# Substitutions in a nanobody against bacterial ribosomal protein uL23

This site on the bacterial large ribosomal subunit protein uL23 posed a mixed chemical problem. Aromatic and aliphatic side chains lay beside charged groups and exposed backbone, so a binder had to cover nonpolar surface without leaving polar atoms stripped of water and unpaired. All structures and binding effects described here came from computation rather than experiment.

Target sequence: MSQQHELYRILRRPIVTEKSLRGTEKNNQYTFEVSVDASKQEIRAAVEKLFGVEVISVQTRNRLGKVRRLGRFEGRRSASKQAVVRLKEGQSLAILEQ

Starting nanobody (VHH) sequence: DVQLVESGGGLVQPGGSLRLSCAASGFAISTNNVGWFRQAPGKEREFIGAIIWRLGLVFYAISEKGRFTISRDNSKNTLYLQMNSLRPEDTAVYYCAKLGEEGVNDPEYVQYWGQGTLVTVSS

Structure prediction before any mutation:
């Protein structure tokens, strides 16, 4: 079992949208889809270990799944988890288009 | 058996463009992290950027107005660095690197280096 397998279990893919790109440009923030079970500490560790960067902050958001109403119960399943990671200045990410 | 051979360096005027190539052997670029570093005279090796193959992204440490673009051609097992709008401070020896899964921006973690190709930006 390699350490790279564990790292990519946590970090799934980059999220590149107009909103996330503005966060990158203005605040050096990068958005990743991460494992729904990943903690902020695990996300921080994975990003710092892979990229060799200093993470200033990690914020997580559960992307809401399909809203379900079952009688009096109303709940949402988390379809995914996103992490917004702020890096020390001087780094950027781009989508590999090949 | 791992070998990285850079080419395409030379003398270019400010504002010019240059494309560097890195022919790899002994491993597949398609399934490894690979990247570019440079070293200006009297300075430490500086990370430019790397392809993180499993995430499908390119991680850049320096990206000013998109002047540098990293790409690859898996069928040729070749990594590229396209440099546009070159400036005198871009003068350096440029190195191709095979990287691991830790500290991709840190020269101390590079698994294998190429021999480098010199880029001189001068009017």
């Amino acid at each position: 079992m390699s350490q790279q397998h564990e790292l990519y279990r946590i970090l799934r893919r980059p999220i590149v949208t107009e909103k996330s790109l503005r966060g990158t440009e203005k605040n050096n923030q990068y958005t990743f889809e991460v494992s729904v079970d990943a903690s902020k500490q695990e996300i921080r560790a994975a990003v710092e270990k892979l990229f060799g960067v200093e993470v200033i902050s990690v914020q997580t958001r559960n992307r809401l799944g399909k809203v379900r109403r079952l009688g009096r119960f109303e709940g949402r399943r988390s379809a995914s988890k996103q992490a917004v990671v702020r890096l020390k200045e001087g780094q950027s990410l781009a989508i590999l288009e090949q | 058996d791992v070998q990285l051979v850079e080419s395409g360096g030379g003398l270019v005027q400010p504002g010019g463009s240059l494309r560097l190539s890195c022919a790899a052997s002994g491993f597949a670029i398609s399934t490894n992290n690979v990247g570019w570093f440079r070293q200006a005279p009297g300075k430490e090796r500086e990370f430019i950027g790397a392809i993180i193959w499993r995430l499908g992204l390119v991680f850049y440490a320096i990206s000013e107005k998109g002047r540098f673009t990293i790409s690859r051609d898996n069928s040729k097992n070749t990594l590229y660095l396209q440099m546009n709008s070159l400036r005198p401070e871009d003068t350096a020896v440029y190195y191709c690197a095979k990287l691991g899964e830790e500290g991709v921006n840190d020269p101390e973690y590079v698994q294998y280096w190429g021999q480098g190709t010199l880029v001189t930006v001068s009017s």

Numbering is sequential along each chain and follows no antibody scheme. The starting binder made contact mainly through CDR2 and CDR3. Each variant was built on, and compared with, the best design so far, called the working design.

## Leu55→Asp

Leu55→Asp, in CDR2, was predicted to underperform the starting design by a wide margin. Leucine had rested against target Tyr8 and Leu11, whereas the variant could not be placed reliably. A carboxylate was probably costly to bury against these largely nonpolar side chains. Leucine stayed.

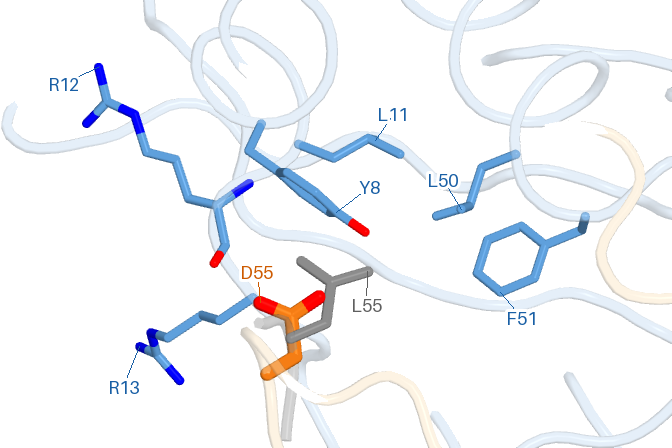
Leu55→Asp is laid onto the earlier pose, with the old side chain gray, the new one orange and target residues, including Tyr8 and Leu11, blue. Dashes in these pictures mark polar contacts in a single prediction; the text goes by what most predictions agree on, which may be fewer bonds.

## Gly56→Tyr

The CDR2 substitution Gly56→Tyr was computed to leave the nanobody better able to bind, and this variant became the working design. Both residues made a backbone hydrogen bond with target Leu96. Elsewhere, binder Tyr60 gained packing against target Ser92, and binder Ile52 lost target Phe51. These contacts did not clearly explain the gain, though replacing a flexible glycine may have steadied the loop.

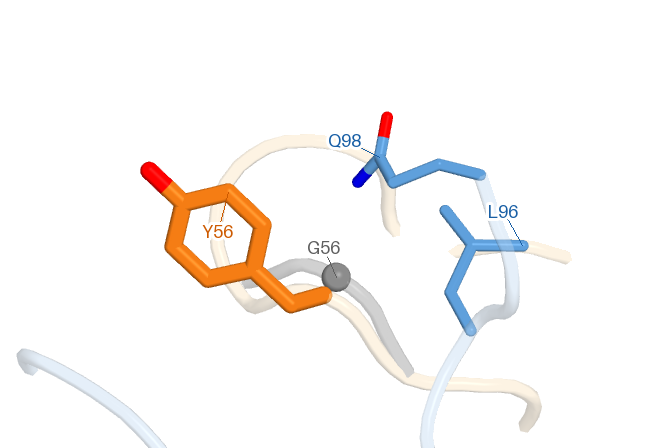
Gly56→Tyr is shown with target Leu96 and Gln98.

## Leu55→Tyr/Tyr56→Lys

With Leu55→Tyr/Tyr56→Lys, the modelled binder appeared to bind far less tightly, and the pair was dropped. Binder Leu55 had touched target Tyr8, Leu11, Arg12 and Phe51. Tyrosine exchanged target Arg12 for Arg13, Pro14 and Leu50, and hydrogen-bonded to the Leu11 backbone. Binder Lys56 kept the backbone bond to target Leu96, but binder Gly103 lost its bond to target Lys49. The larger ring may have displaced neighbouring contacts, although neither substitution was tested alone.

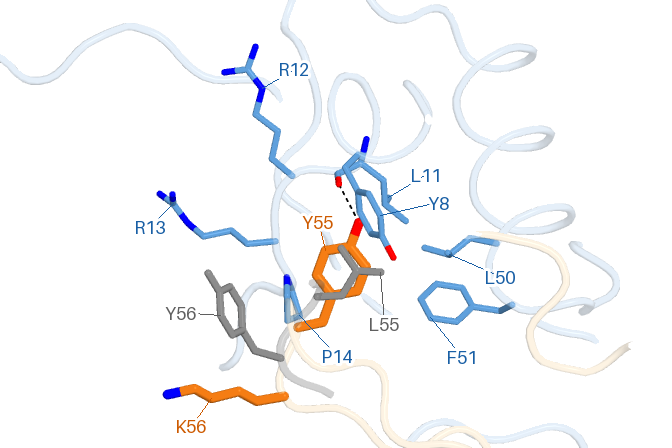
Leu55→Tyr/Tyr56→Lys is shown with target residues including Tyr8, Leu11 and Phe51.

## Glu102→Val

Put simply, Glu102→Val in CDR3 made the binder stick less tightly in the prediction. Valine still lay against target Lys49, as glutamate had, but offered no negative charge to complement it. That was the likely cost, and glutamate was retained.

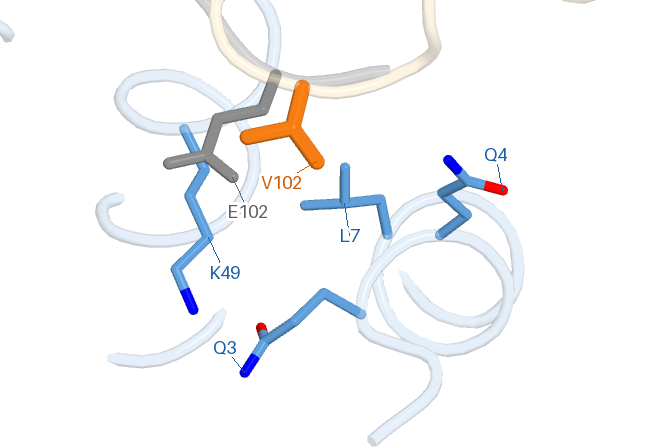
Glu102→Val is shown with target Gln3, Gln4, Leu7 and Lys49.

## Ile51→Thr/Asn105→Asp

Following Ile51→Thr/Asn105→Asp, the target was expected to be bound worse than by the working design, which stood. In CDR2, threonine preserved isoleucine's contact with target Leu96. In CDR3, aspartate still touched target Gly52 but lacked asparagine's hydrogen bonds to the backbone of target Phe51 and Gly52. Losing the amide donor was a plausible cause, though the threonine may also have contributed.

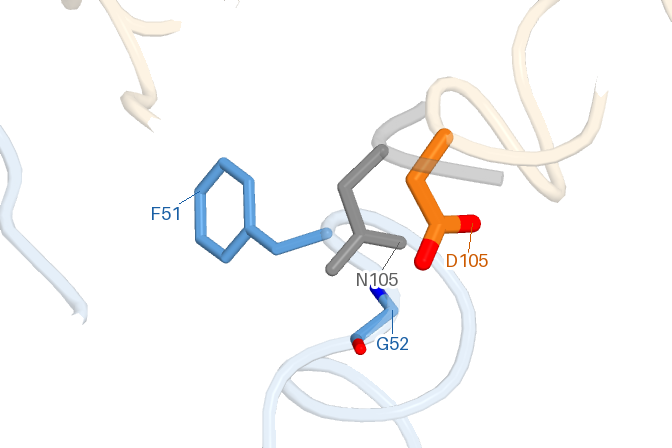
Asn105→Asp is shown with target Phe51 and Gly52.

## Glu102→Phe

Glu102→Phe was worth a look because it severely impaired predicted binding. Where glutamate had met target Lys49, the ring lay against target Gln3, Gln4 and Leu7, and binder Val104 lost its packing on target Leu50. As with valine, nonpolar contact apparently could not replace an acid near the lysine. Glutamate again stayed.

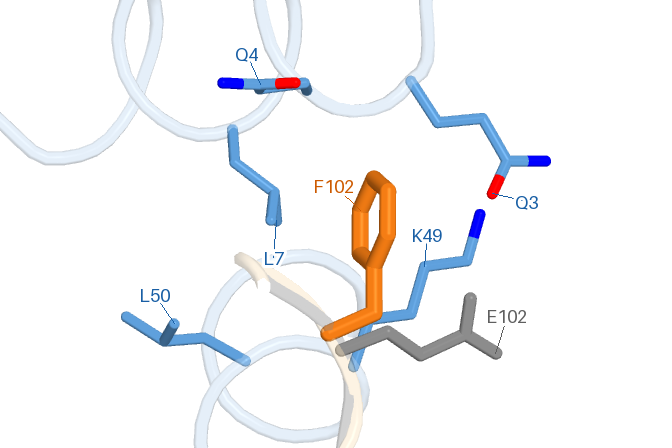
Glu102→Phe is shown with target Gln3, Gln4, Leu7, Lys49 and Leu50.

## Arg54→Ala

Arg54→Ala, in CDR2, roughly matched the working design in computed binding and was not adopted. Alanine touched target Tyr8 just as arginine had, suggesting that the long, charged side chain added little overall.

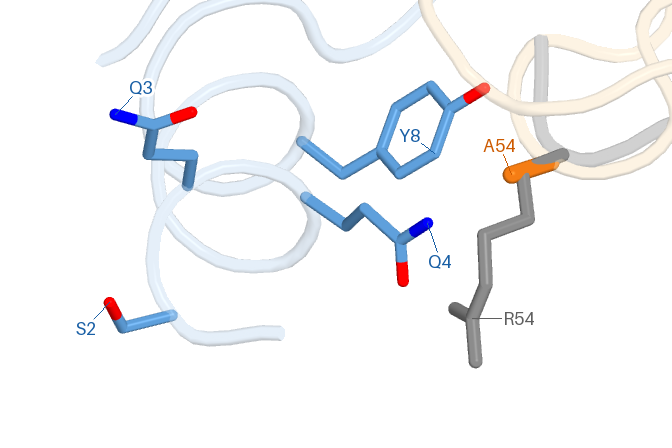
Arg54→Ala is shown with target Ser2, Gln3, Gln4 and Tyr8.

## Arg54→Val/Phe59→Asp

The CDR2 pair Arg54→Val/Phe59→Asp was predicted to leave the nanobody better able to bind, and both substitutions were carried forward. Valine maintained the contact with target Tyr8. Phenylalanine had packed against target Phe51, Val53, Gln91 and Leu93; aspartate kept all but Val53 and added a hydrogen bond to Gln91. Nearby, binder Leu57 traded target Phe51 for Phe32 and Ile95. A polar partner may have suited the target glutamine, but this variant alone could not apportion the credit.

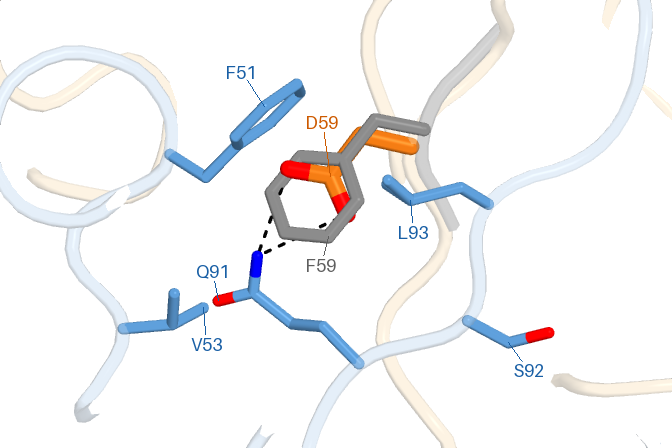
Phe59→Asp is shown with target Phe51, Val53, Gln91, Ser92 and Leu93.

## Tyr56→Phe/Leu57→Trp

With Tyr56→Phe/Leu57→Trp, modelled binding appeared far weaker, and neither substitution was kept. In the working design, binder Tyr56 lay against target Leu96, while binder Leu57 fitted among target Pro14, Phe32 and Ile95. The variant had no dependable binding geometry. Crowding by tryptophan seemed a likelier cause than the missing hydroxyl, but the two were not separated here.

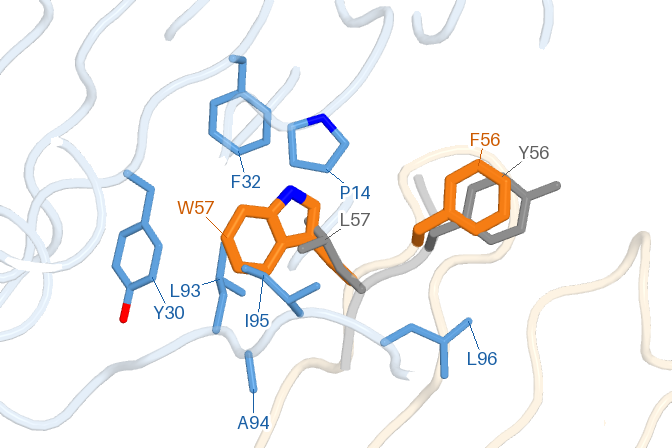
Tyr56→Phe/Leu57→Trp is shown with target residues including Pro14, Phe32, Ile95 and Leu96.

## Tyr56→Gly

The reversion Tyr56→Gly made the binder stick far less tightly in the calculation, so tyrosine remained. The backbone bond to target Leu96 survived, but the ring's packing on that leucine disappeared. In CDR3, Glu102 also lost target Lys49, and Gly103 lost its backbone bond to target Leu50. Tyrosine probably both covered the leucine and helped to hold the binder in position.

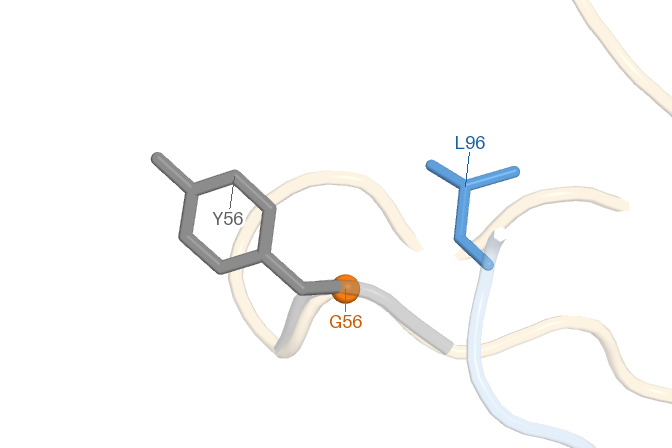
Tyr56→Gly is shown with target Leu96.

## Asp59→Phe

Following Asp59→Phe, the target was expected to be bound far worse than by the working design, which kept its aspartate. Phenylalanine touched the same target residues, Phe51, Gln91 and Leu93, without the hydrogen bond to Gln91. Binder Leu57 also lost target Phe32 and Ile95. Because binder Val54 was unchanged, this reversion isolated position 59 and suggested that aspartate had driven the earlier paired gain.

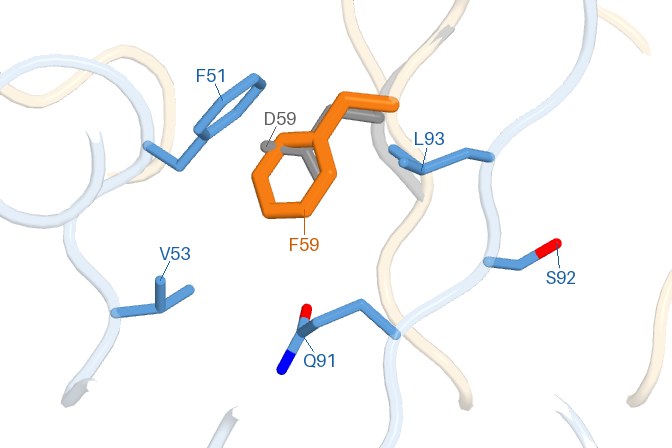
Asp59→Phe is shown with target residues including Phe51, Gln91 and Leu93.

## Asn105→Thr

Asn105→Thr deserved attention because it sharply reduced predicted binding, and it was not retained. Asparagine had hydrogen-bonded to target Gln91 and to the backbone of target Phe51 and Gly52. Threonine only grazed the latter two, and binder Asp59 also lost its bond to target Gln91. The shorter, branched side chain probably could not reach the amide's partners.

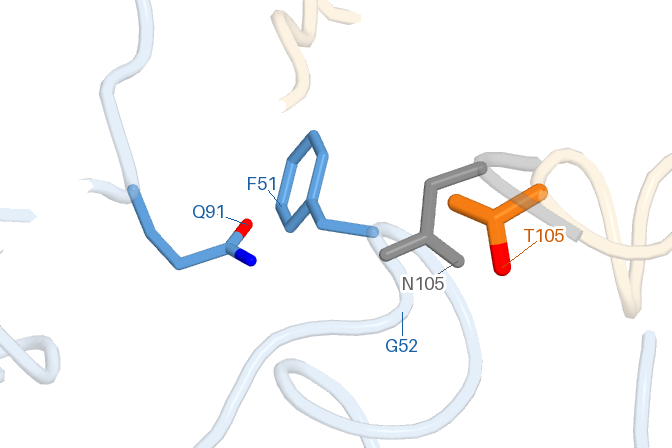
Asn105→Thr is shown with target Phe51, Gly52 and Gln91.

## Leu57→Trp

Leu57→Trp alone was computed to fall far short of the working design, so leucine stayed. It had nestled against target Pro14, Phe32 and Ile95, whereas tryptophan again gave no trustworthy placement. The indole was probably too bulky for this pocket, and it could account for the earlier paired loss without any change at binder position 56.

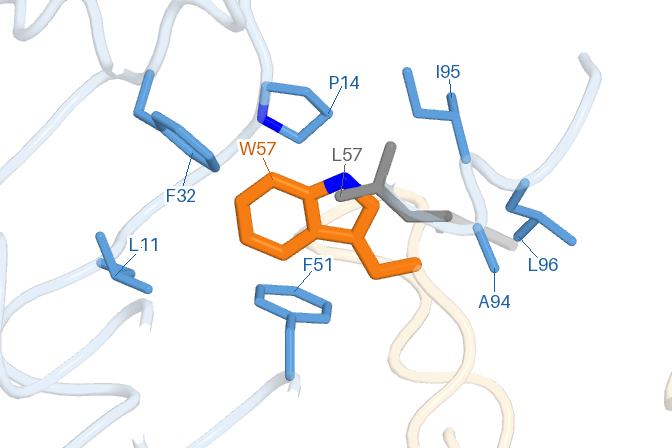
Leu57→Trp is shown with target residues including Pro14, Phe32, Phe51 and Ile95.

## Val58→Ile

Val58→Ile, in CDR2, was predicted to leave the nanobody about as able to bind as before, and valine was kept. Both residues made a backbone hydrogen bond with target Ala94 and leaned on target Leu96. The extra carbon found no new partner.

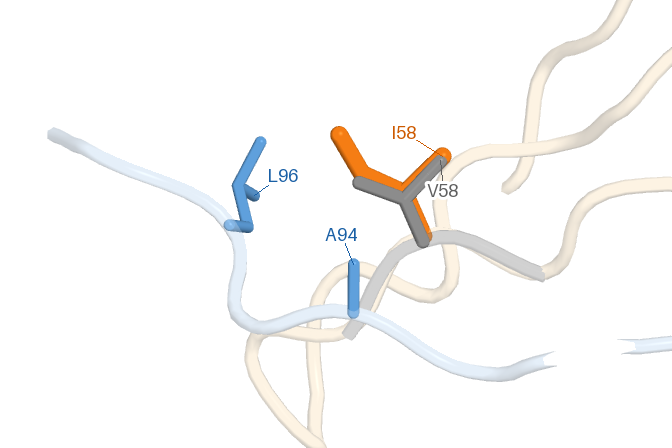
Val58→Ile is shown with target Ala94 and Leu96.

## Asp59→Thr

With Asp59→Thr, the modelled binder appeared to bind more tightly, and it became the working design. Threonine gave up aspartate's contacts with target Gln91 and Leu93, but stayed against target Phe51 and hydrogen-bonded to its backbone. Binder Leu55 and Leu57 also gained contact with that phenylalanine. A neutral hydroxyl can donate a hydrogen bond and is cheaper to bury than a carboxylate, which may have suited this partly nonpolar spot.

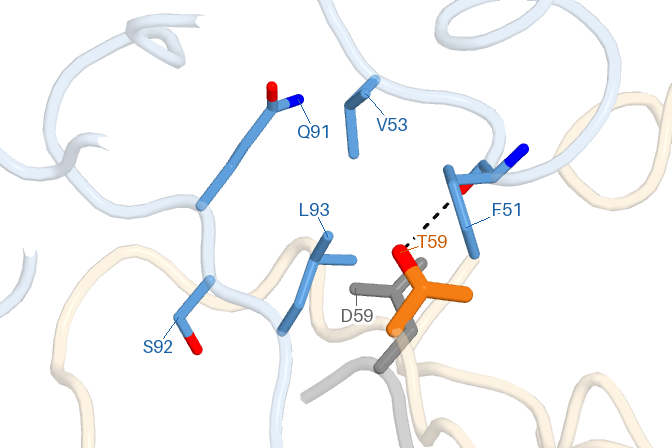
Asp59→Thr is shown with target residues including Phe51, Gln91 and Leu93.

## Leu57→Asp

In short, Leu57→Asp made the binder stick far less tightly in the prediction, and it was discarded. Leucine had contacted target Pro14, Phe32, Phe51 and Ile95, while no reliable complex emerged for aspartate. The substitution presumably removed hydrophobic packing and presented a charge to a pocket unable to compensate for it.

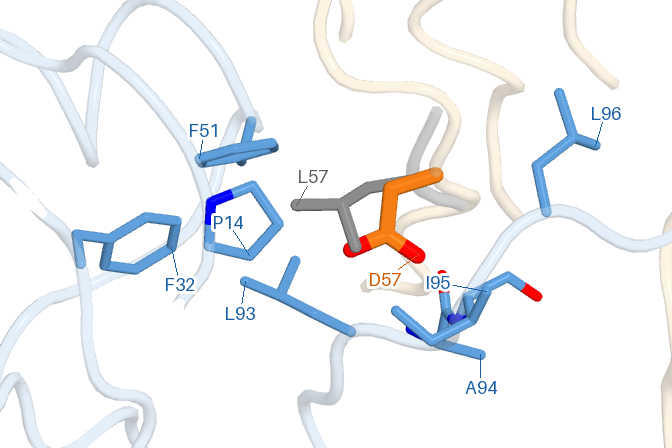
Leu57→Asp is laid onto the earlier pose among target residues including Pro14, Phe32, Phe51 and Ile95.

## Ala28→Thr/Asn105→Gln

Following Ala28→Thr/Asn105→Gln, the target was expected to be bound about as well as by the working design, which was left unchanged. Neither residue at CDR1 position 28 made lasting contact with the target. Binder Asn105 by now only rested against target Gly52, and glutamine did the same. Keeping an amide may have been sufficient, or this position may have mattered less once binder Thr59 bonded to the target backbone.

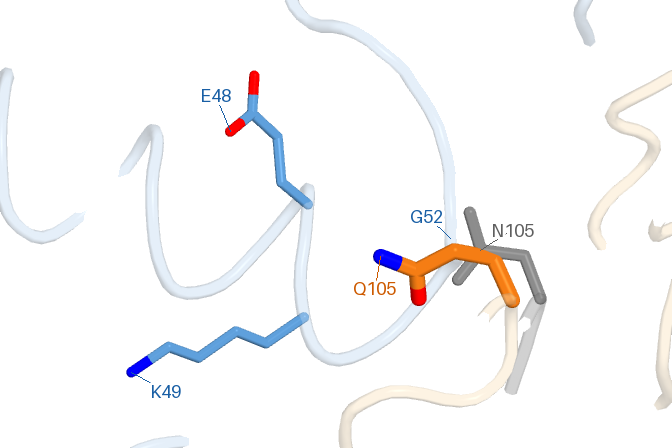
Asn105→Gln is shown with target Glu48, Lys49 and Gly52.

## Arg54→Val/Gly56→Tyr/Phe59→Thr

The best design overall carried Arg54→Val/Gly56→Tyr/Phe59→Thr, all in CDR2. It was predicted to bind far better than the starting nanobody, and its interface was modelled with confidence.

Final sequence: DVQLVESGGGLVQPGGSLRLSCAASGFAISTNNVGWFRQAPGKEREFIGAIIWVLYLVTYAISEKGRFTISRDNSKNTLYLQMNSLRPEDTAVYYCAKLGEEGVNDPEYVQYWGQGTLVTVSS

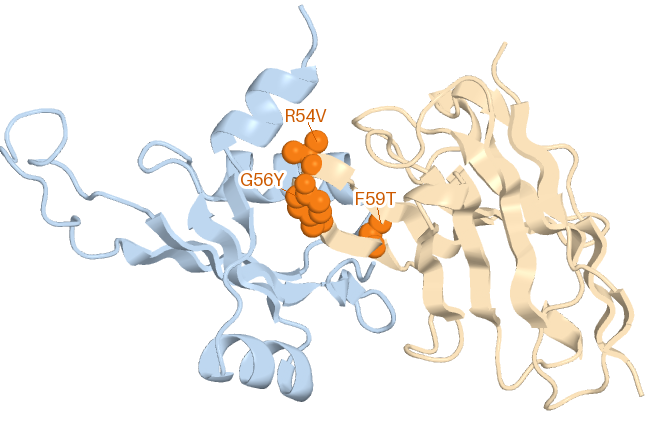
The final complex is shown with the target pale blue, the binder pale orange and the side chains that differ from the start as orange spheres.

## What the predictions favored

The predictions favored a binder whose backbone at positions 56, 58 and 60 paired with target Leu96, Ala94 and Ser92. Alongside this pairing, binder Leu55 covered target Tyr8 and Phe51, and binder Leu57 filled the hydrophobic pocket formed by target Pro14, Phe32, Phe51 and Ile95. Tyrosine was preferred to glycine at binder position 56, over target Leu96. Binder position 59 did best with a small hydrogen-bonding side chain: threonine ahead of aspartate, and aspartate ahead of phenylalanine.

In CDR3, the predictions favored glutamate at 102, beside target Lys49, and an amide at 105, beside target Gly52. The binder tolerated alanine at 54 and isoleucine at 58. The substitutions to avoid were aspartate at 55 or 57, tryptophan at 57, glycine at 56, nonpolar side chains at 102 and threonine at 105.